# A nanobody against an AlpA family phage regulatory protein

Target, the AlpA family phage regulatory protein from Comamonadaceae: METEIKPVWIRGAQLRKRWGGMAASTFYDRLKKGAIPKPEYPFGPHTPHWSMAAVVAHEEAARVSV

Starting nanobody, numbered sequentially along its chain: EVQLVESGGGLVQAGDSLRLSCTASGRSVDNYPMAWFRQAPGKEREFVSVIARALDFTDYADSVRGRFSISADSAKNTVYLQMNSLKPEDTAVYYCAVEDPDSDLPLDSPGHYDHWGQGTQVTVSS

All structures and binding outcomes here are computed predictions, with no affinity measurements behind them.

## Step 1: D59M

D59M, in the binder's CDR2, was predicted to destabilize the complex. Aspartate had hydrogen-bonded to target H46, whereas methionine only rested against target P45 and H46. Contacts were gained and lost elsewhere, but the missing bond was a plausible cause. The starting design remained the parent sequence.

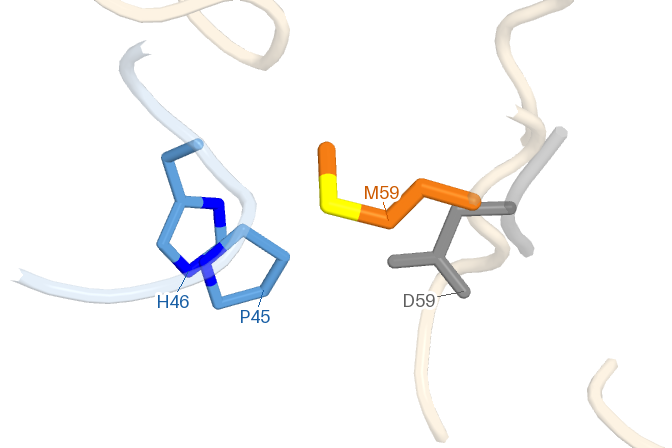
D59M near target P45 and H46, with the old side chain gray, the new one orange and target residues blue. The close-ups each come from a single predicted structure, whose polar contacts are dashed; the text counts only contacts that most of the models share.

## Step 2: P33R

The calculation strongly disfavored P33R in CDR1. Proline had lain against target Y28, and with arginine the complex could not be modelled reliably. A long, charged side chain may not have fitted beside the ring, though there were no dependable contacts to confirm this.

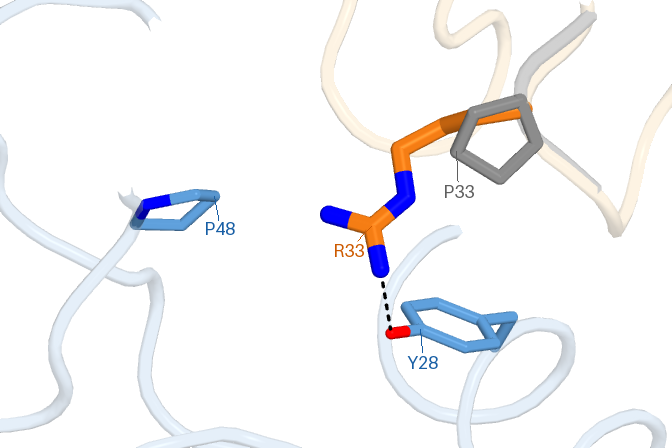
P33R with target Y28 and P48.

## Step 3: N31D

N31D in CDR1 left predicted binding essentially unchanged. Aspartate kept asparagine's contact with target Y28 and turned its hydrogen bond to target K32 into a salt bridge. The added charge brought no evident benefit, and the parent sequence was kept.

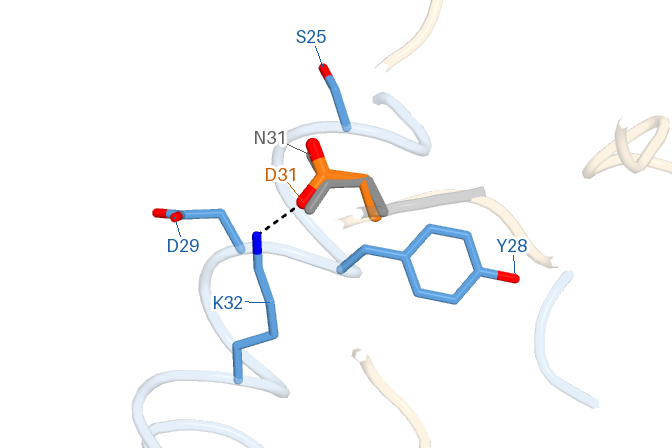
N31D with target S25, Y28, D29 and K32.

## Step 4: P101E

With P101E in CDR3, predicted binding was weaker. Like proline, glutamate touched target A24 and hydrogen-bonded through its backbone to target R16, so the contacts did not explain the drop. Proline's rigid ring may have helped hold the loop in shape.

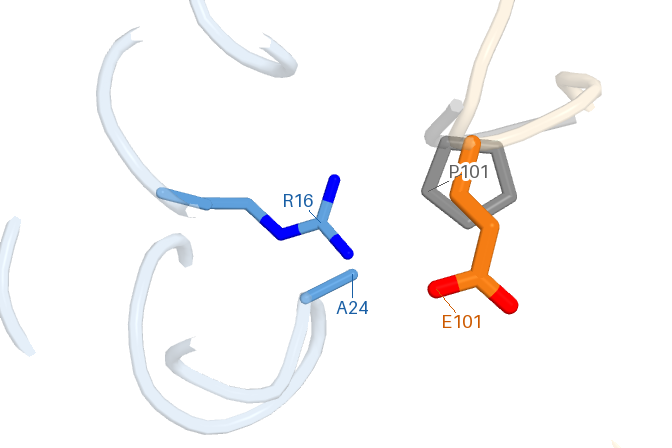
P101E with target R16 and A24.

## Step 5: L105F

L105F in CDR3 ranked about level with the parent sequence and was not kept. Both side chains only grazed target R11, so the aromatic ring found little to engage. Neighboring binder D104 stopped packing against that arginine, at no apparent cost.

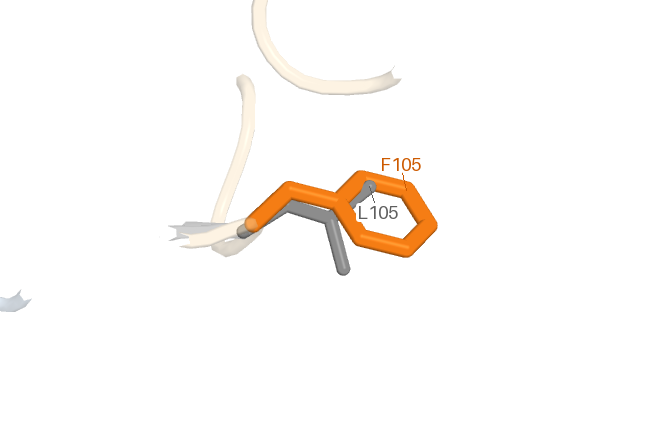
L105F, with no target residue close enough to be drawn.

## Step 6: F57R

F57R in CDR2 was predicted to stabilize the complex. Phenylalanine had sat against target P45 and H46. Arginine gave up the H46 contact but stayed against P45, hydrogen-bonded to its backbone and reached target Y41. Binder L55 also gained contact with target Y28 and P48, and binder L107 with P48.

Arginine can lay its long chain along a ring while donating a hydrogen bond to a backbone carbonyl, which probably suited this target loop. The mutation was carried into the parent sequence.

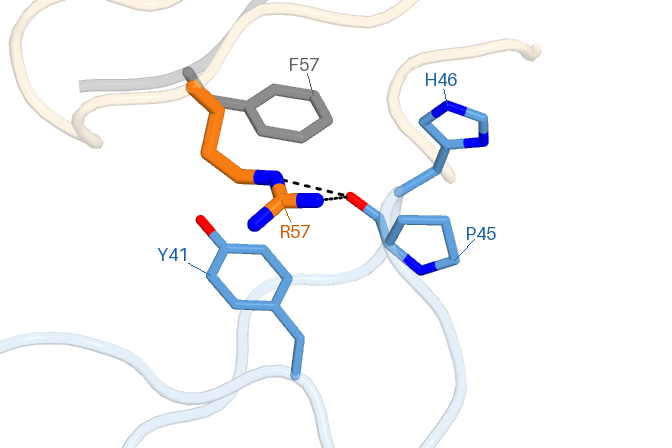
F57R with target Y41, P45 and H46.

## Step 7: P101L

The P101L variant was predicted to bind much more weakly than the new parent sequence. Leucine still touched target A24, but the backbone hydrogen bond to target R16 disappeared, as did the contact between binder L107 and target P48. Both a charged and a hydrophobic replacement had now fared worse, suggesting that proline mattered for the shape it gave CDR3.

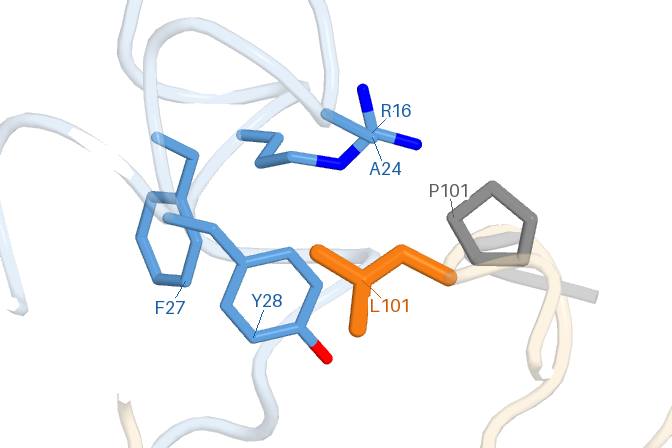
P101L with target R16, A24, F27 and Y28.

## Step 8: L107P

L107P in CDR3 ranked far lower. Leucine had touched target H46 and P48 and formed a backbone-to-backbone hydrogen bond with H46, while the proline variant gave no trustworthy binding arrangement. Proline lacks an amide hydrogen and restricts the backbone, and either property could have disrupted that pairing.

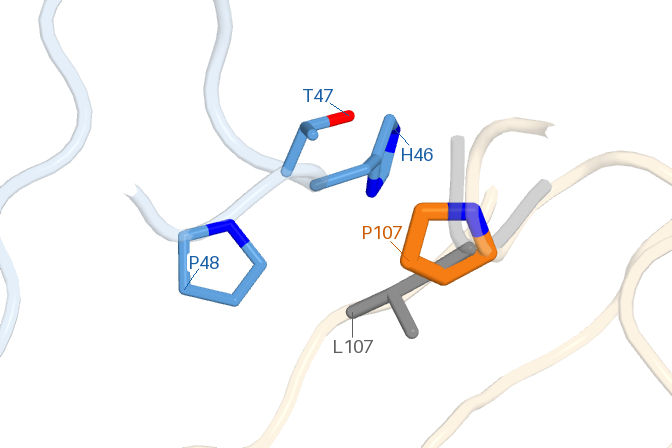
L107P with target H46, T47 and P48.

## Step 9: N31L

The calculation favored N31L. Asparagine had touched target Y28 and hydrogen-bonded to target K32. Leucine lost that bond but spread along the target helix, across S25, Y28 and D29, while binder D30 formed a salt bridge with K32.

Since aspartate at position 31 had made no difference, this site seemed to reward broader packing more than charge, with the neighbor taking over the lysine. N31L joined F57R in the parent sequence.

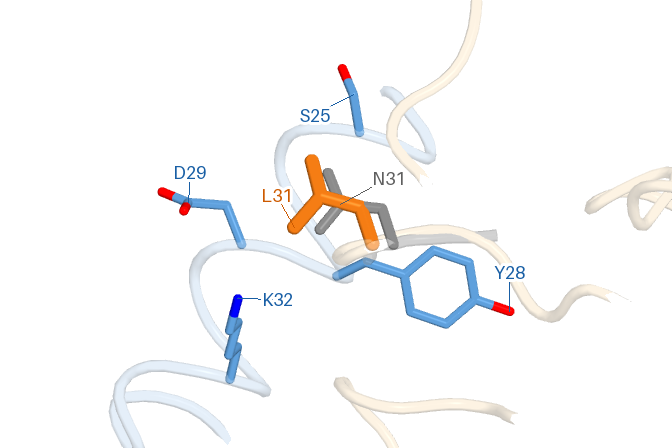
N31L with target S25, Y28, D29 and K32.

## Step 10: D59S

D59S made little difference to predicted binding and was not adopted. Serine preserved both the contact and the hydrogen bond with target H46. Together with the weaker prediction for methionine, this suggested that position 59 needed a small hydrogen-bonding group, but not necessarily a negative charge.

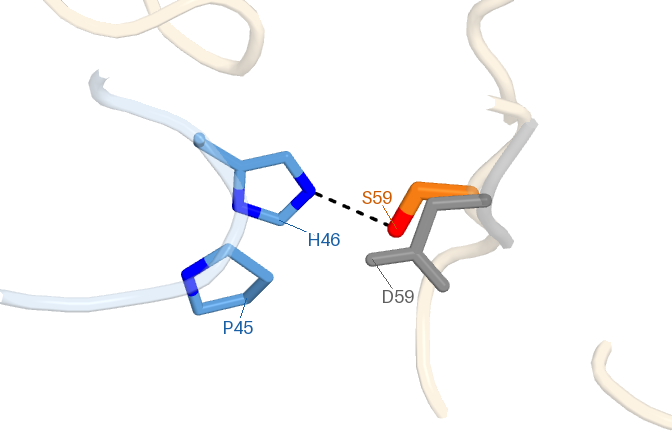
D59S with target P45 and H46.

## Step 11: L107I

L107I was disfavored by the calculation. Isoleucine retained leucine's contact and backbone hydrogen bond with target H46. However, binder L55 lost touch with target Y28 and P48, and binder D59 no longer packed against H46. Branching next to the backbone may have altered how the surrounding interface settled.

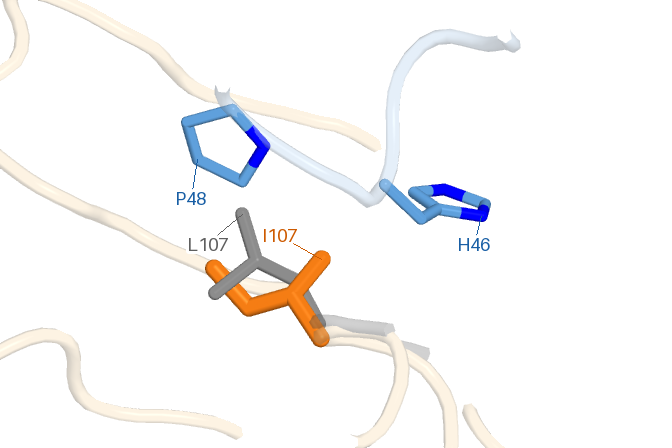
L107I with target H46 and P48.

## Step 12: Y32V

Predicted binding weakened with Y32V in CDR1. Tyrosine had covered target A24, S25 and Y28 and hydrogen-bonded to the backbone of S25. Valine reached only Y28. Being short and nonpolar, it apparently could replace neither the ring's surface nor the hydrogen bond.

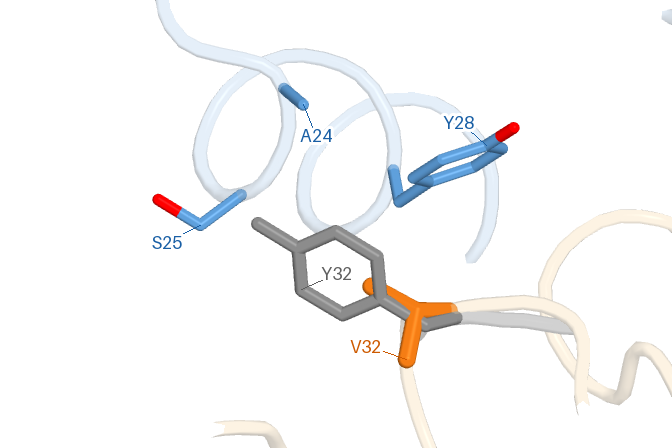
Y32V with target A24, S25 and Y28.

## Step 13: D108Y

D108Y in CDR3 was predicted to destabilize the complex. Tyrosine stayed against target H46 but lost the hydrogen bond that aspartate had made to it. As at binder position 59, a short polar partner seemed to suit this histidine better than a larger group that merely touched it.

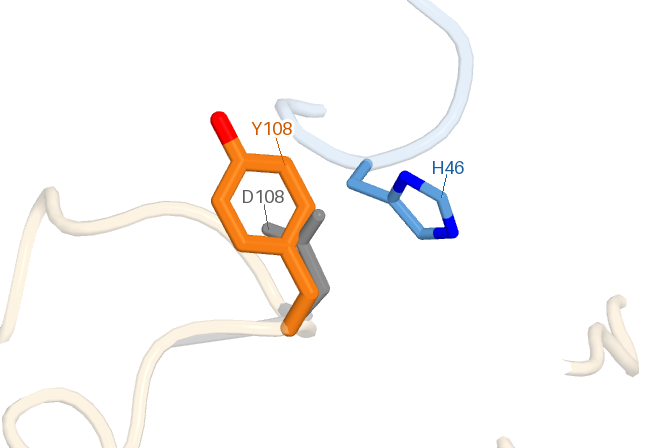
D108Y with target H46.

## Step 14: L105N

The calculation was indifferent to L105N, and leucine was retained. Asparagine, like leucine, stayed at the very edge of target R11. With aliphatic, aromatic and polar residues all ranking alike, position 105 appeared to contribute little to the interface.

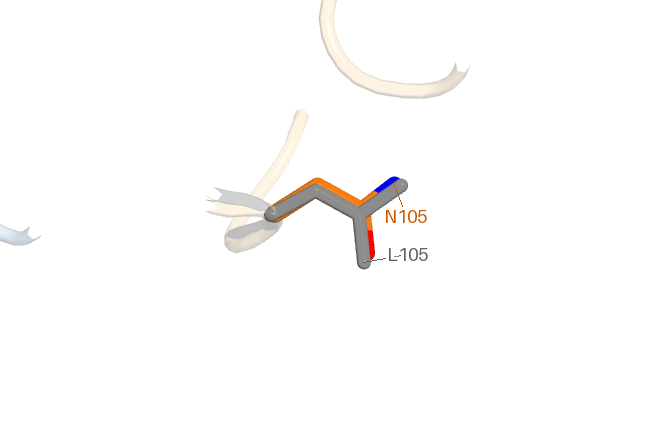
L105N, with no target residue near enough to be shown.

## Step 15: L55A

L55A in CDR2 ranked lower than the parent sequence. Leucine had nestled among target Y28, L31, P48 and W50, a largely hydrophobic patch, whereas alanine touched only target P39. Binder framework residue F47 gained contact with target H46, but this probably could not offset leaving the patch underfilled.

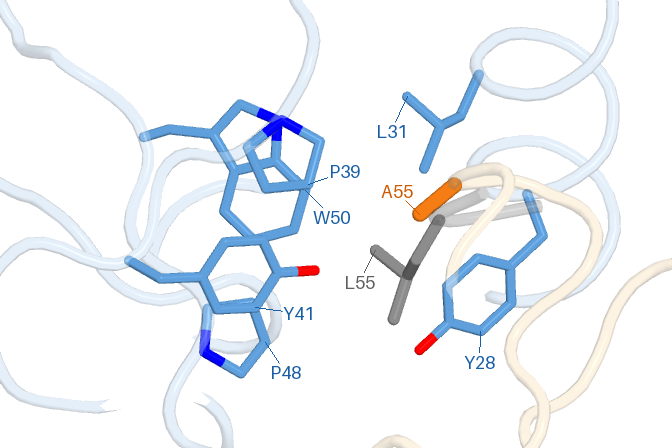
L55A with target Y28, L31, P39, Y41, P48 and W50.

## Step 16: P106S

Predicted binding held roughly steady with P106S in CDR3. Proline had rested against target H46 and T47, and serine instead hydrogen-bonded to the backbone of H46. The exchange looked about even, so this proline seemed more replaceable than binder P101. The parent sequence stayed as it was.

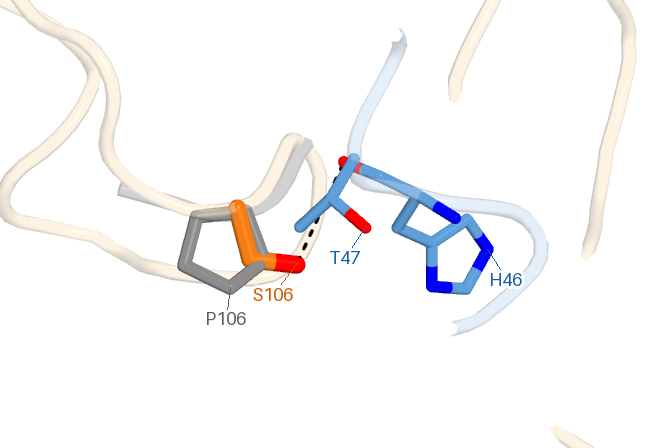
P106S with target H46 and T47.

## Step 17: L31I

The binder mutation L31I gave weaker predicted binding. Isoleucine kept leucine's contacts with target Y28 and D29 but no longer reached target S25. The two side chains are similar in size and hydrophobicity, so leucine's advantage probably lay in how its shape followed the helix.

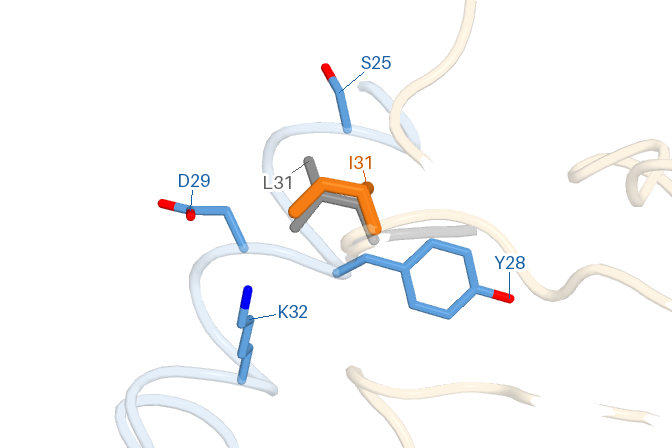
Binder L31I with target S25, Y28, D29 and K32.

## Step 18: D104W

D104W in CDR3 ranked about the same as the parent sequence and was set aside. The backbone hydrogen bond to target R11 survived, and tryptophan added side-chain contact with target R11 and Q14. The extra surface brought no clear gain, suggesting that this position acted mainly through its backbone.

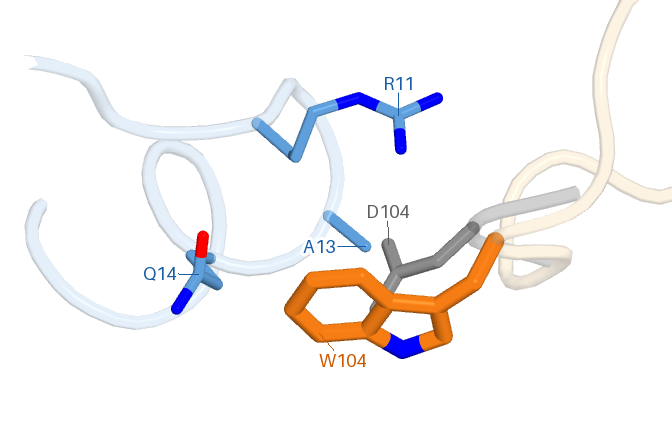
D104W with target R11, A13 and Q14.

## Step 19: L107W

The L107W variant was predicted to bind more tightly. Tryptophan kept leucine's contact and backbone hydrogen bond with target H46 and extended to target Y41 and P48. Binder F47 also met H46, although binder L55 lost contact with target Y28 and P48.

The broad indole ring probably suited this cluster of ring-shaped side chains. Unlike proline, tryptophan kept its amide hydrogen, and unlike isoleucine, it did not branch next to the backbone. The mutation was kept.

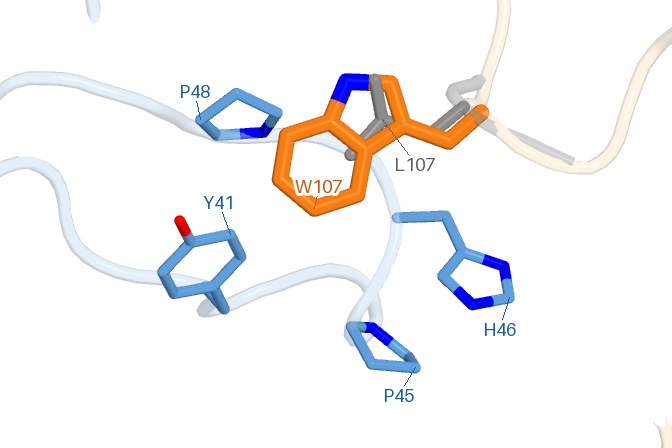
L107W with target Y41, P45, H46 and P48.

## The resulting design

The best design carried N31L, F57R and L107W. It ranked far higher than the starting nanobody, and its interface was predicted with confidence.

Final sequence: EVQLVESGGGLVQAGDSLRLSCTASGRSVDLYPMAWFRQAPGKEREFVSVIARALDRTDYADSVRGRFSISADSAKNTVYLQMNSLKPEDTAVYYCAVEDPDSDLPWDSPGHYDHWGQGTQVTVSS

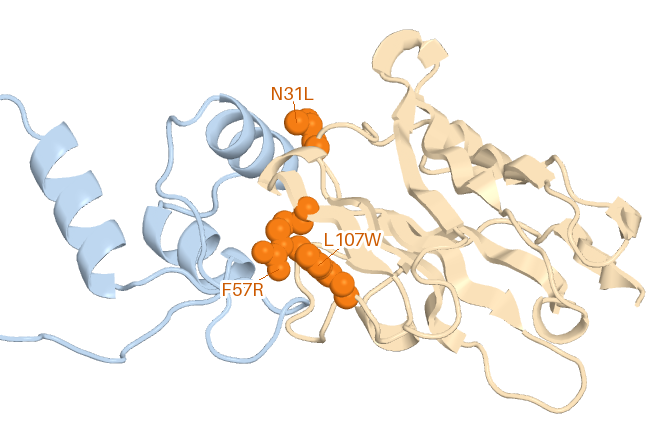
The whole final complex, with the target pale blue, the binder pale orange and side chains that differ from the start as orange spheres.

## What this target wants from a binder

On the target helix around Y28, the predictions favor close, shape-matched packing. Binder position 31 did best with leucine, position 32 with tyrosine's ring and hydrogen bond, and position 33 with its original proline. Binder L55 was preferred to alanine in the adjoining hydrophobic patch. Binder D30 paired with target K32, and binder E99 with Y28, though neither was tested by mutation.

On the target loop from Y41 to P48, the predictions favor ring packing combined with hydrogen bonds. Binder position 107 preferred tryptophan, with its backbone paired to target H46, and position 57 preferred arginine, bonded to the backbone of target P45. H46 was best served by short polar partners: aspartate or serine at binder position 59 and aspartate at 108.

Near target R16, the predictions favor keeping binder P101, next to the salt bridge made by the untested binder D102. Binder positions 104, 105 and 106 tolerated the replacements tried but gained nothing from them.

The predictions argue against arginine at binder position 33, proline at 107, isoleucine in place of leucine at 31 or 107, smaller side chains at 32 or 55, and larger ones that give up a hydrogen bond to target H46.